# Point mutations in a nanobody against a Hymenobacter 4-fold beta flower protein

The starting design was a 120-residue nanobody (VHH), modelled with all three of its complementarity-determining regions (CDRs) facing a 4-fold beta flower domain-containing protein from Hymenobacter.

Target sequence: MKTKVYRWNGQYFGFIYNDRLFDKNSKYLGWIDGGEVWQKNGHYLGEIVDECYILRRVNMAARAVRAVRATPAVPAVPAAPAARAARAARASTVDALDQY

Starting design: EVQLVESGGGLVQPGGSLRLSCTTSTSIARFVLMGWYRQAPGKQRELVASIIRDGGTMYADSMKGRFTISRDNARNTVFLEMNNLTTEDTAVYYCNAVAWKDYEPIKMYWGQGTQVTVSS

Co-folded model of the target and the binder:
Amino acid sequence: MKTKVYRWNGQYFGFIYNDRLFDKNSKYLGWIDGGEVWQKNGHYLGEIVDECYILRRVNMAARAVRAVRATPAVPAVPAAPAARAARAARASTVDALDQY
Amino acid sequence: EVQLVESGGGLVQPGGSLRLSCTTSTSIARFVLMGWYRQAPGKQRELVASIIRDGGTMYADSMKGRFTISRDNARNTVFLEMNNLTTEDTAVYYCNAVAWKDYEPIKMYWGQGTQVTVSS
Repeated sequence: MKTKVYRWNGQYFGFIYNDRLFDKNSKYLGWIDGGEVWQKNGHYLGEIVDECYILRRVNMAARAVRAVRATPAVPAVPAAPAARAARAARASTVDALDQY
Repeated sequence: EVQLVESGGGLVQPGGSLRLSCTTSTSIARFVLMGWYRQAPGKQRELVASIIRDGGTMYADSMKGRFTISRDNARNTVFLEMNNLTTEDTAVYYCNAVAWKDYEPIKMYWGQGTQVTVSS
């Protein structure tokens, strides 16, 4: 239903609902397509990792901008889950949610 | 123009320690990732350590336990503390910074490098 999404440091960030990404206040941020996350303006954001994180590799070729998708209805704000432990950093990879 | 300036390199005996500094010409908070790479003669540049904006660190396997990366946002500086150095650590060490903001493409910046020589 709503899949909770965390920052790489373990803080609760928001959720995925019907292949759309929202922050913790149900602000629409973008969409999911085949494990890739795209910002609402059509720019590539990053890849889903372990179902609930979004990472961006900084050494990859630029991705072409995609057509903007329709803005979804605002879902109910879910209860915030407990924070998780921070994850070890990965080479040439950043938390894509640092954009937000 | 963003500039990265490394310092702290030099000659040190095996078993010794050095602290490298990399000072940026702009606010360090704008970078999503900073790190240290090194290149020995005849070898490819390799990652030594990196630090993300939120403070998470990563180290190459051979550096674990000997090297520490840290950052000081107020001084716009990232550090590499190197302990228990061996001759295999001899290389030019480069600072790297990665900027990524909203609709702009990822930008990578490199320093000129600082020589570290481990020799008796």

Residues are numbered sequentially along each chain, not by an antibody scheme. In the binder's CDR1, V32 and L33 rested on target V94. M58 of CDR2 and the framework residue L47 met target A91, while D54 of CDR2 lay near the like charge of target D98. In CDR3, W100 lay against target L45, R56, V94, A96 and Q99, with a backbone hydrogen bond to Q99. From the same loop, V98 touched target V58, Y103 touched target N41, and I106 spanned target R56 and V58.

All structures and effects described here came from computation, not from experiment. Each round made one mutation in the parent, meaning the best design up to that point.

## Round 1: I to Q at position 106

Upon mutation of I to Q at position 106, the complex was predicted to form less readily, and the parent was kept. The isoleucine had lain against target R56 and V58, where a branched hydrocarbon can cover both the valine and the aliphatic stem of the arginine. A polar amide probably suited that surface less well, although the variant could not be placed reliably enough to show this.

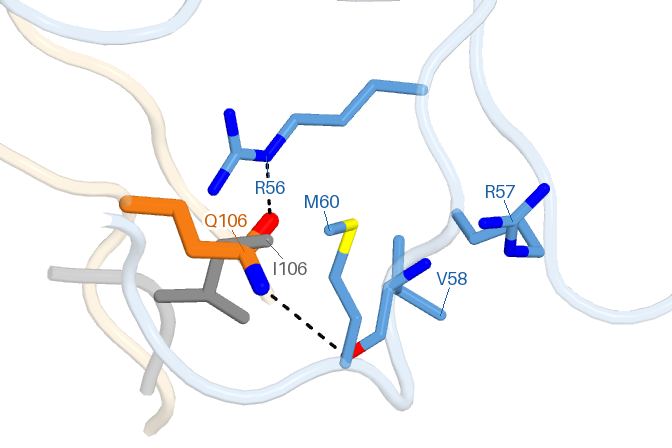
I to Q at binder position 106 beside target R56 and V58, with the old side chain in gray, the new one in orange and target residues in blue. The close-ups each come from a single predicted structure, whose polar contacts are dashed; the description keeps to bonds found in a majority of the models.

## Round 2: W to R at position 100

With W to R at position 100, predicted affinity fell far below that of the parent, and the mutation was discarded. The tryptophan had reached from target L45 and R56 across to V94, A96 and Q99, whereas the arginine variant had no dependable binding pose. Replacing a broad aromatic ring with a flexible cation may have both removed packing and introduced repulsion from target R56.

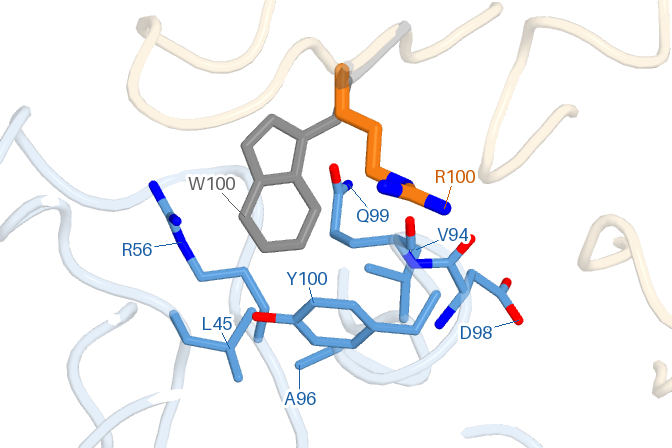
W to R at binder position 100, with the variant laid onto the parent's pose near target L45, R56, V94, A96 and Q99.

## Round 3: L to S at position 33

Checked in silico, L to S at position 33 looked like a downgrade, so the leucine stayed. This CDR1 side chain had made a nonpolar contact with target V94. The serine variant's placement was uncertain, but a hydroxyl group would plausibly be a poor neighbour for a valine, whose side chain offers no hydrogen bond.

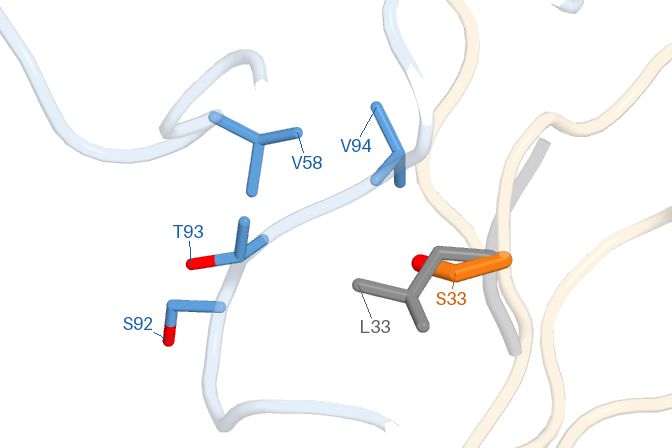
L to S at binder position 33, with the variant superimposed on the parent's pose near target V58, S92, T93 and V94.

## Round 4: V to A at position 32

The effect of V to A at position 32 was to weaken the predicted interaction, and the parent again stood. Like its CDR1 neighbour, V32 had leaned on target V94. No trustworthy pose emerged for the variant, so it is only an inference that alanine was too short to maintain this contact.

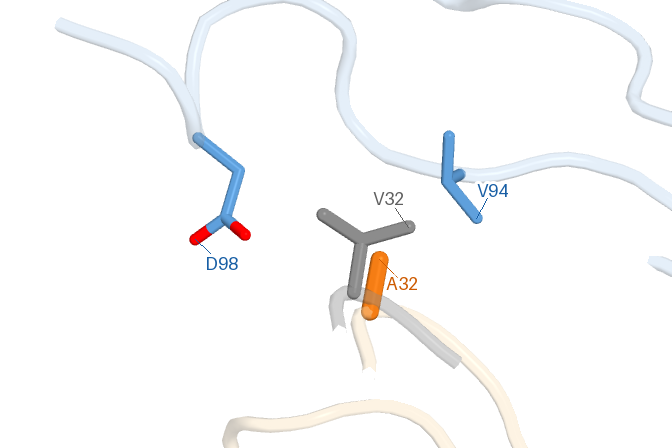
V to A at binder position 32, shown with target V94 and D98.

## Round 5: M to W at position 58

M to W at position 58 gave a better predicted binder, which became the parent. The methionine in CDR2 had touched only target A91, while the tryptophan covered both R90 and A91. Its flat, rigid ring probably offered this target loop a wider packing surface than the slender methionine could.

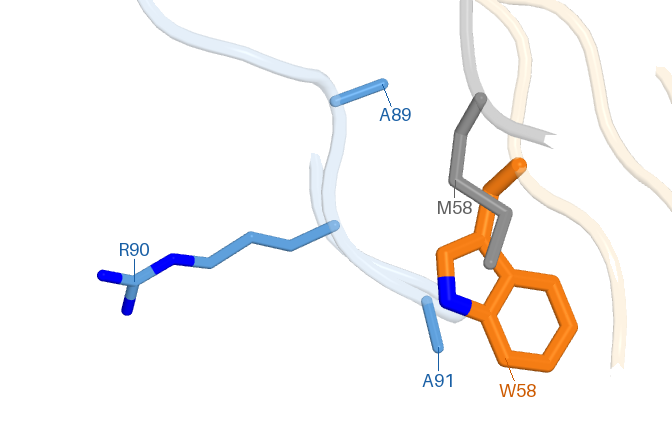
M to W at binder position 58, beside target A89, R90 and A91.

## Round 6: W to L at position 100

The variant with W to L at position 100 showed neither gain nor loss in computed binding and was not adopted. In this parent's model, W100 contacted target R56, V94, A96 and Q99 and formed a hydrogen bond to target D98. Leucine kept only the V94 contact, and binder Y103 also lost a contact with target H43. The contacts do not explain why these losses cost so little.

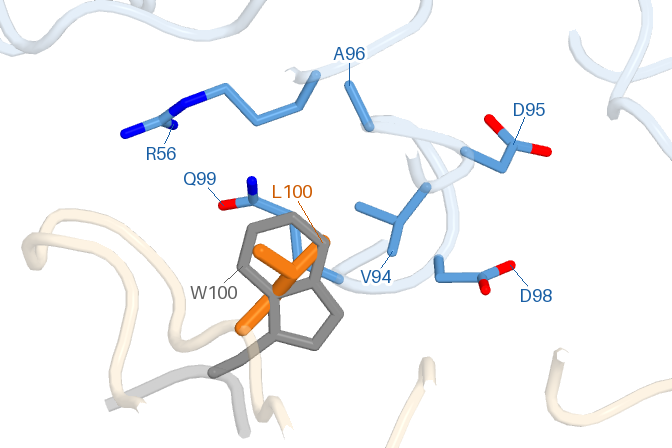
W to L at binder position 100, among target R56, V94, A96, D98 and Q99.

## Round 7: V to F at position 32

After mutation of V to F at position 32, the complex was expected to form far less readily, and the valine was retained. It had touched target V94 and D98 in this parent, and phenylalanine kept both while extending to target Q99. The wider reach may have amounted to crowding, with a bulky nonpolar ring pressed against polar residues of the target helix.

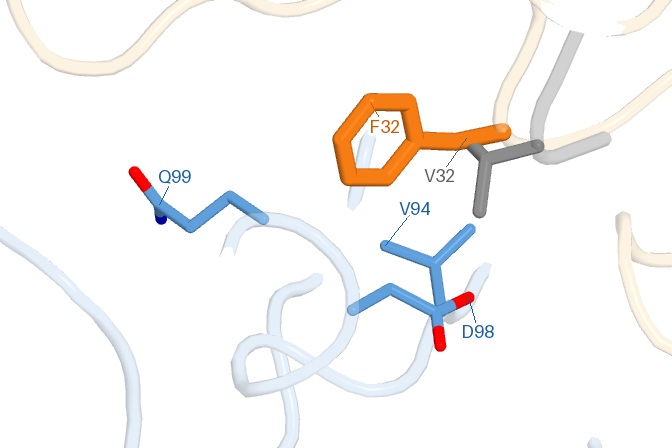
V to F at binder position 32, next to target V94, D98 and Q99.

## Round 8: G to I at position 56

With G to I at position 56, predicted affinity remained about that of the parent, which was kept. The CDR2 glycine had only grazed target A89. Isoleucine made a fuller contact there, but binder Y103 no longer met target H43. The two changes may have offset each other, or neither may have mattered much.

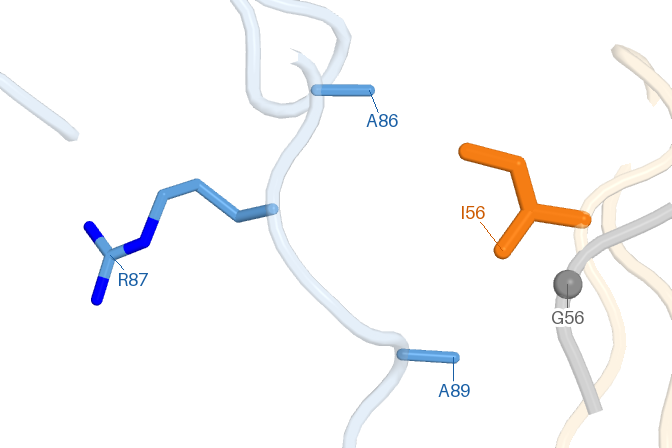
G to I at binder position 56, near target A86, R87 and A89.

## Round 9: L to A at position 33

Assessed computationally, L to A at position 33 appeared neutral and was not carried forward. Leucine had contacted target V58 and V94, whereas alanine just brushed V94, and the contact between binder Y103 and target H43 was again lost. Since serine had fared worse, nonpolar character may have mattered more here than size, although the two mutations were made in different parents.

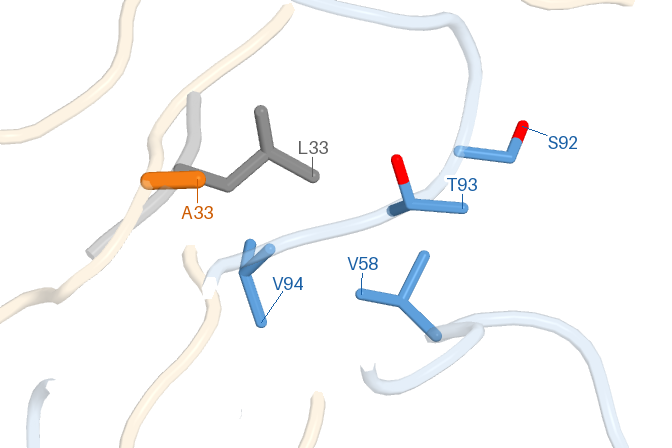
L to A at binder position 33, shown with target V58, S92, T93 and V94.

## Round 10: I to D at position 52

The mutation I to D at position 52 strengthened the modelled interaction, and the variant became the parent. Isoleucine had sat at the edge of the interface in CDR2, in marginal contact with target A89 and T93, and aspartate only skimmed A89. Elsewhere, binder Y103 gained a contact with target N41. The local contacts do not account for the improvement, though a charged side chain may have suited this peripheral site better than a hydrophobic one with little to cover.

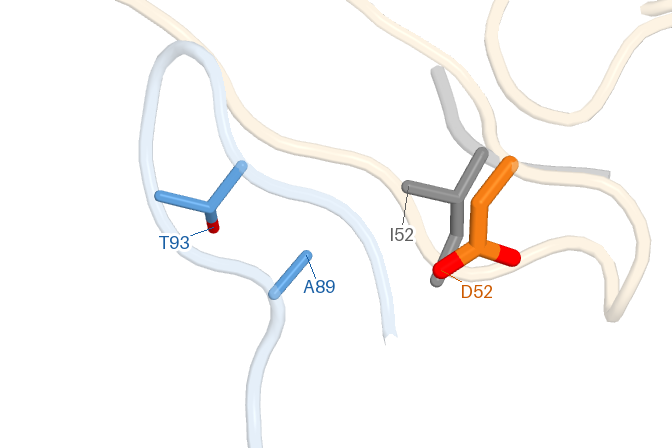
I to D at binder position 52, beside target A89 and T93.

## Round 11: G to D at position 56

G to D at position 56 produced a worse predicted binder and was set aside. The glycine's faint contact with target A89 disappeared, and aspartate found no consistent partner on the target. Because isoleucine had been tolerated, added bulk alone seems an unlikely cause. A further negative charge near binder D52 and D54 may instead have unsettled CDR2.

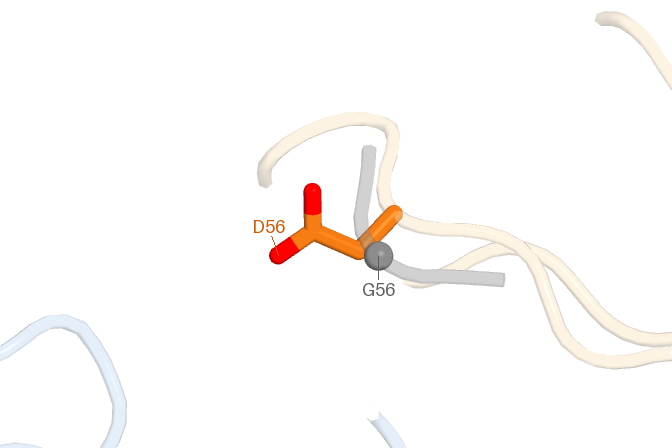
G to D at binder position 56, with no target residue close enough to be drawn.

## Round 12: Y to P at position 103

The variant with Y to P at position 103 was predicted to bind far better and took over as the parent. Tyrosine had lain against target Q39 and N41, while proline made only glancing contact with target H43. The new interactions arose at other binder residues: D102 formed hydrogen bonds to target Q39 and N41, and L33 reached target S92. Proline restricts the backbone, so it may have held CDR3 in a shape that presented D102 to these amide side chains. Removing the tyrosine ring may also have cleared the way.

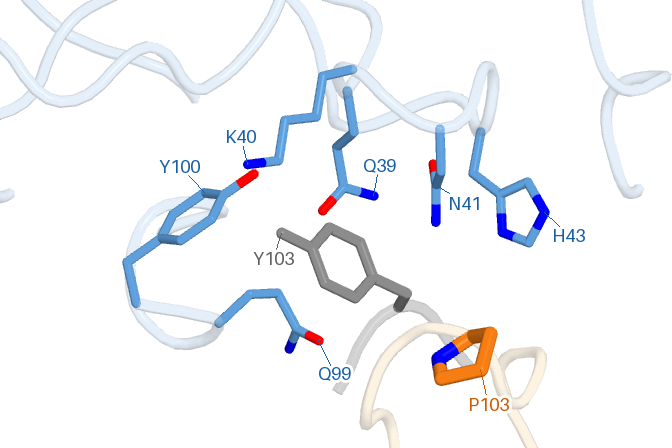
Y to P at binder position 103, near target Q39, N41 and H43.

## Round 13: W to I at position 100

Upon mutation of W to I at position 100, the complex was predicted to form much less readily, and the parent was unchanged. Tryptophan had contacted target L45, R56, V94, A96 and Q99, but isoleucine touched only Q99 and lacked the backbone hydrogen bond to it. Binder D102 lost hydrogen bonds to target Q39 and H43, and binder L33 left target S92.

A new contact between binder V32 and target D98 did not compensate, nor did hydrogen bonds from binder D54 to target N9 and, through the backbone, from binder P103 to target H43. The compact isoleucine probably could not span the site that the ring had filled.

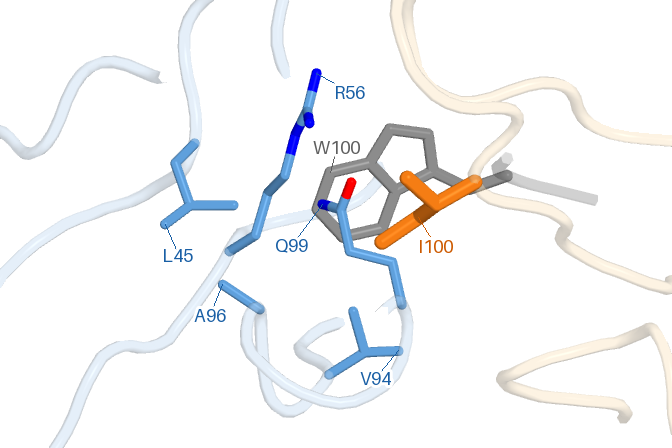
W to I at binder position 100, among target L45, R56, V94, A96 and Q99.

## Round 14: W to Y at position 100

With W to Y at position 100, computed affinity was greatly diminished, so tryptophan remained. Tyrosine formed a hydrogen bond to the backbone of target D95 but kept only Q99 of the former packing partners. Binder D54 gained a hydrogen bond to target N9, while binder D102 lost those to target Q39 and N41, and binder L33 parted from target S92. Aromatic character alone was apparently insufficient in this parent, which seemed to depend on the shape of the fused indole ring.

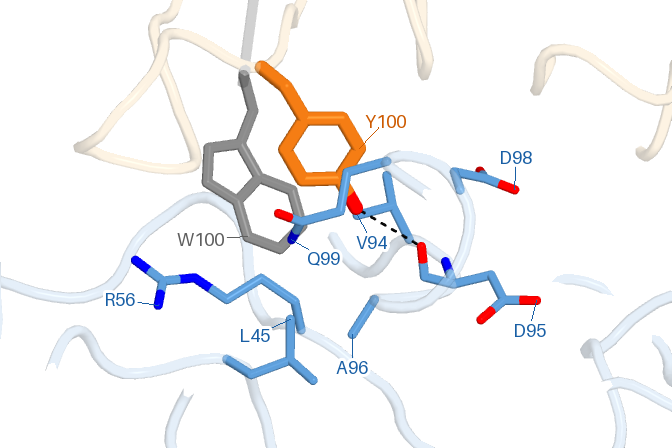
W to Y at binder position 100, shown with target L45, R56, V94, D95, A96 and Q99.

## Round 15: V to I at position 98

In silico, V to I at position 98 looked like an even exchange, and the parent was retained. Both side chains rested on target V58 from CDR3, but the variant lost the contact that binder M108 had made with that same residue. The slightly larger isoleucine may simply have redistributed the packing around it.

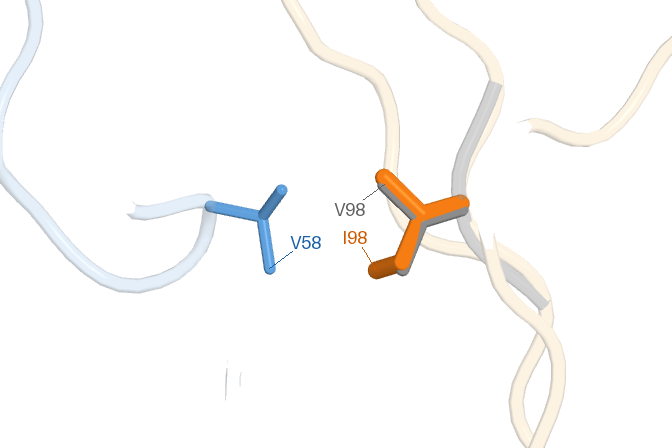
V to I at binder position 98, beside target V58.

## Round 16: V to P at position 32

The consequence of V to P at position 32 was a weaker predicted interaction, and the mutation was dropped. Proline contacted target D98 in place of V94, and binder L33 lost target S92. Binder W100 gave up target L45 and its backbone hydrogen bond to Q99 in exchange for packing and a hydrogen bond at target D98, while binder D54 bonded to target N9. Proline may have altered the CDR1 backbone enough to shift the seating of CDR3 as well.

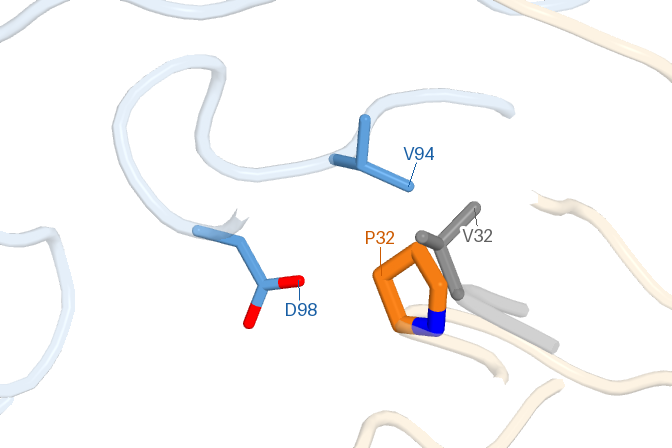
V to P at binder position 32, next to target V94 and D98.

## The design combining D52, W58 and P103

The best design overall was the one produced in round 12. It carried M to W at position 58, I to D at position 52 and Y to P at position 103. Its interface was modelled with confidence, and it was predicted to bind far better than the starting design.

Final design: EVQLVESGGGLVQPGGSLRLSCTTSTSIARFVLMGWYRQAPGKQRELVASIDRDGGTWYADSMKGRFTISRDNARNTVFLEMNNLTTEDTAVYYCNAVAWKDPEPIKMYWGQGTQVTVSS

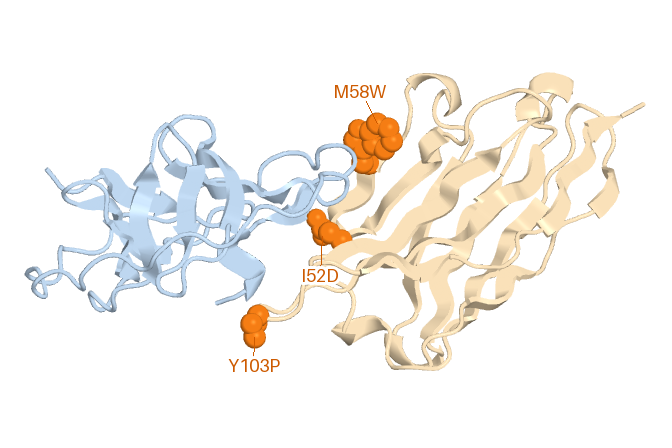
The whole final complex, with the target in pale blue, the binder in pale orange and the side chains that differ from the start as orange spheres.

## What the predictions favor against this target

The predictions favor nonpolar cover for target V94 and V58. In the final model, binder V32, L33 and W100 surrounded V94, while binder V98, I106 and M108 met V58. Position 32 did best with valine, ahead of alanine, proline and especially phenylalanine. Position 33 accepted leucine or alanine, and position 98 valine or isoleucine. Position 100 is best left as tryptophan, since leucine matched it only in an earlier parent and was not tested alongside P103.

Around this core, the models favor a broad aromatic side chain at binder position 58, lying along target A89 to A91, and aspartate over isoleucine at binder position 52. They also favor proline at position 103, which accompanied hydrogen bonding of binder D102 to target Q39, N41 and H43. Binder R53 formed a salt bridge with target D98, although neither R53 nor D102 was tested by mutation.

The predictions argue against polar replacements in the nonpolar patches, such as serine at binder position 33 or glutamine at 106, and against an additional aspartate at 56. The largest predicted losses came from phenylalanine at position 32 and from arginine, isoleucine or tyrosine at position 100.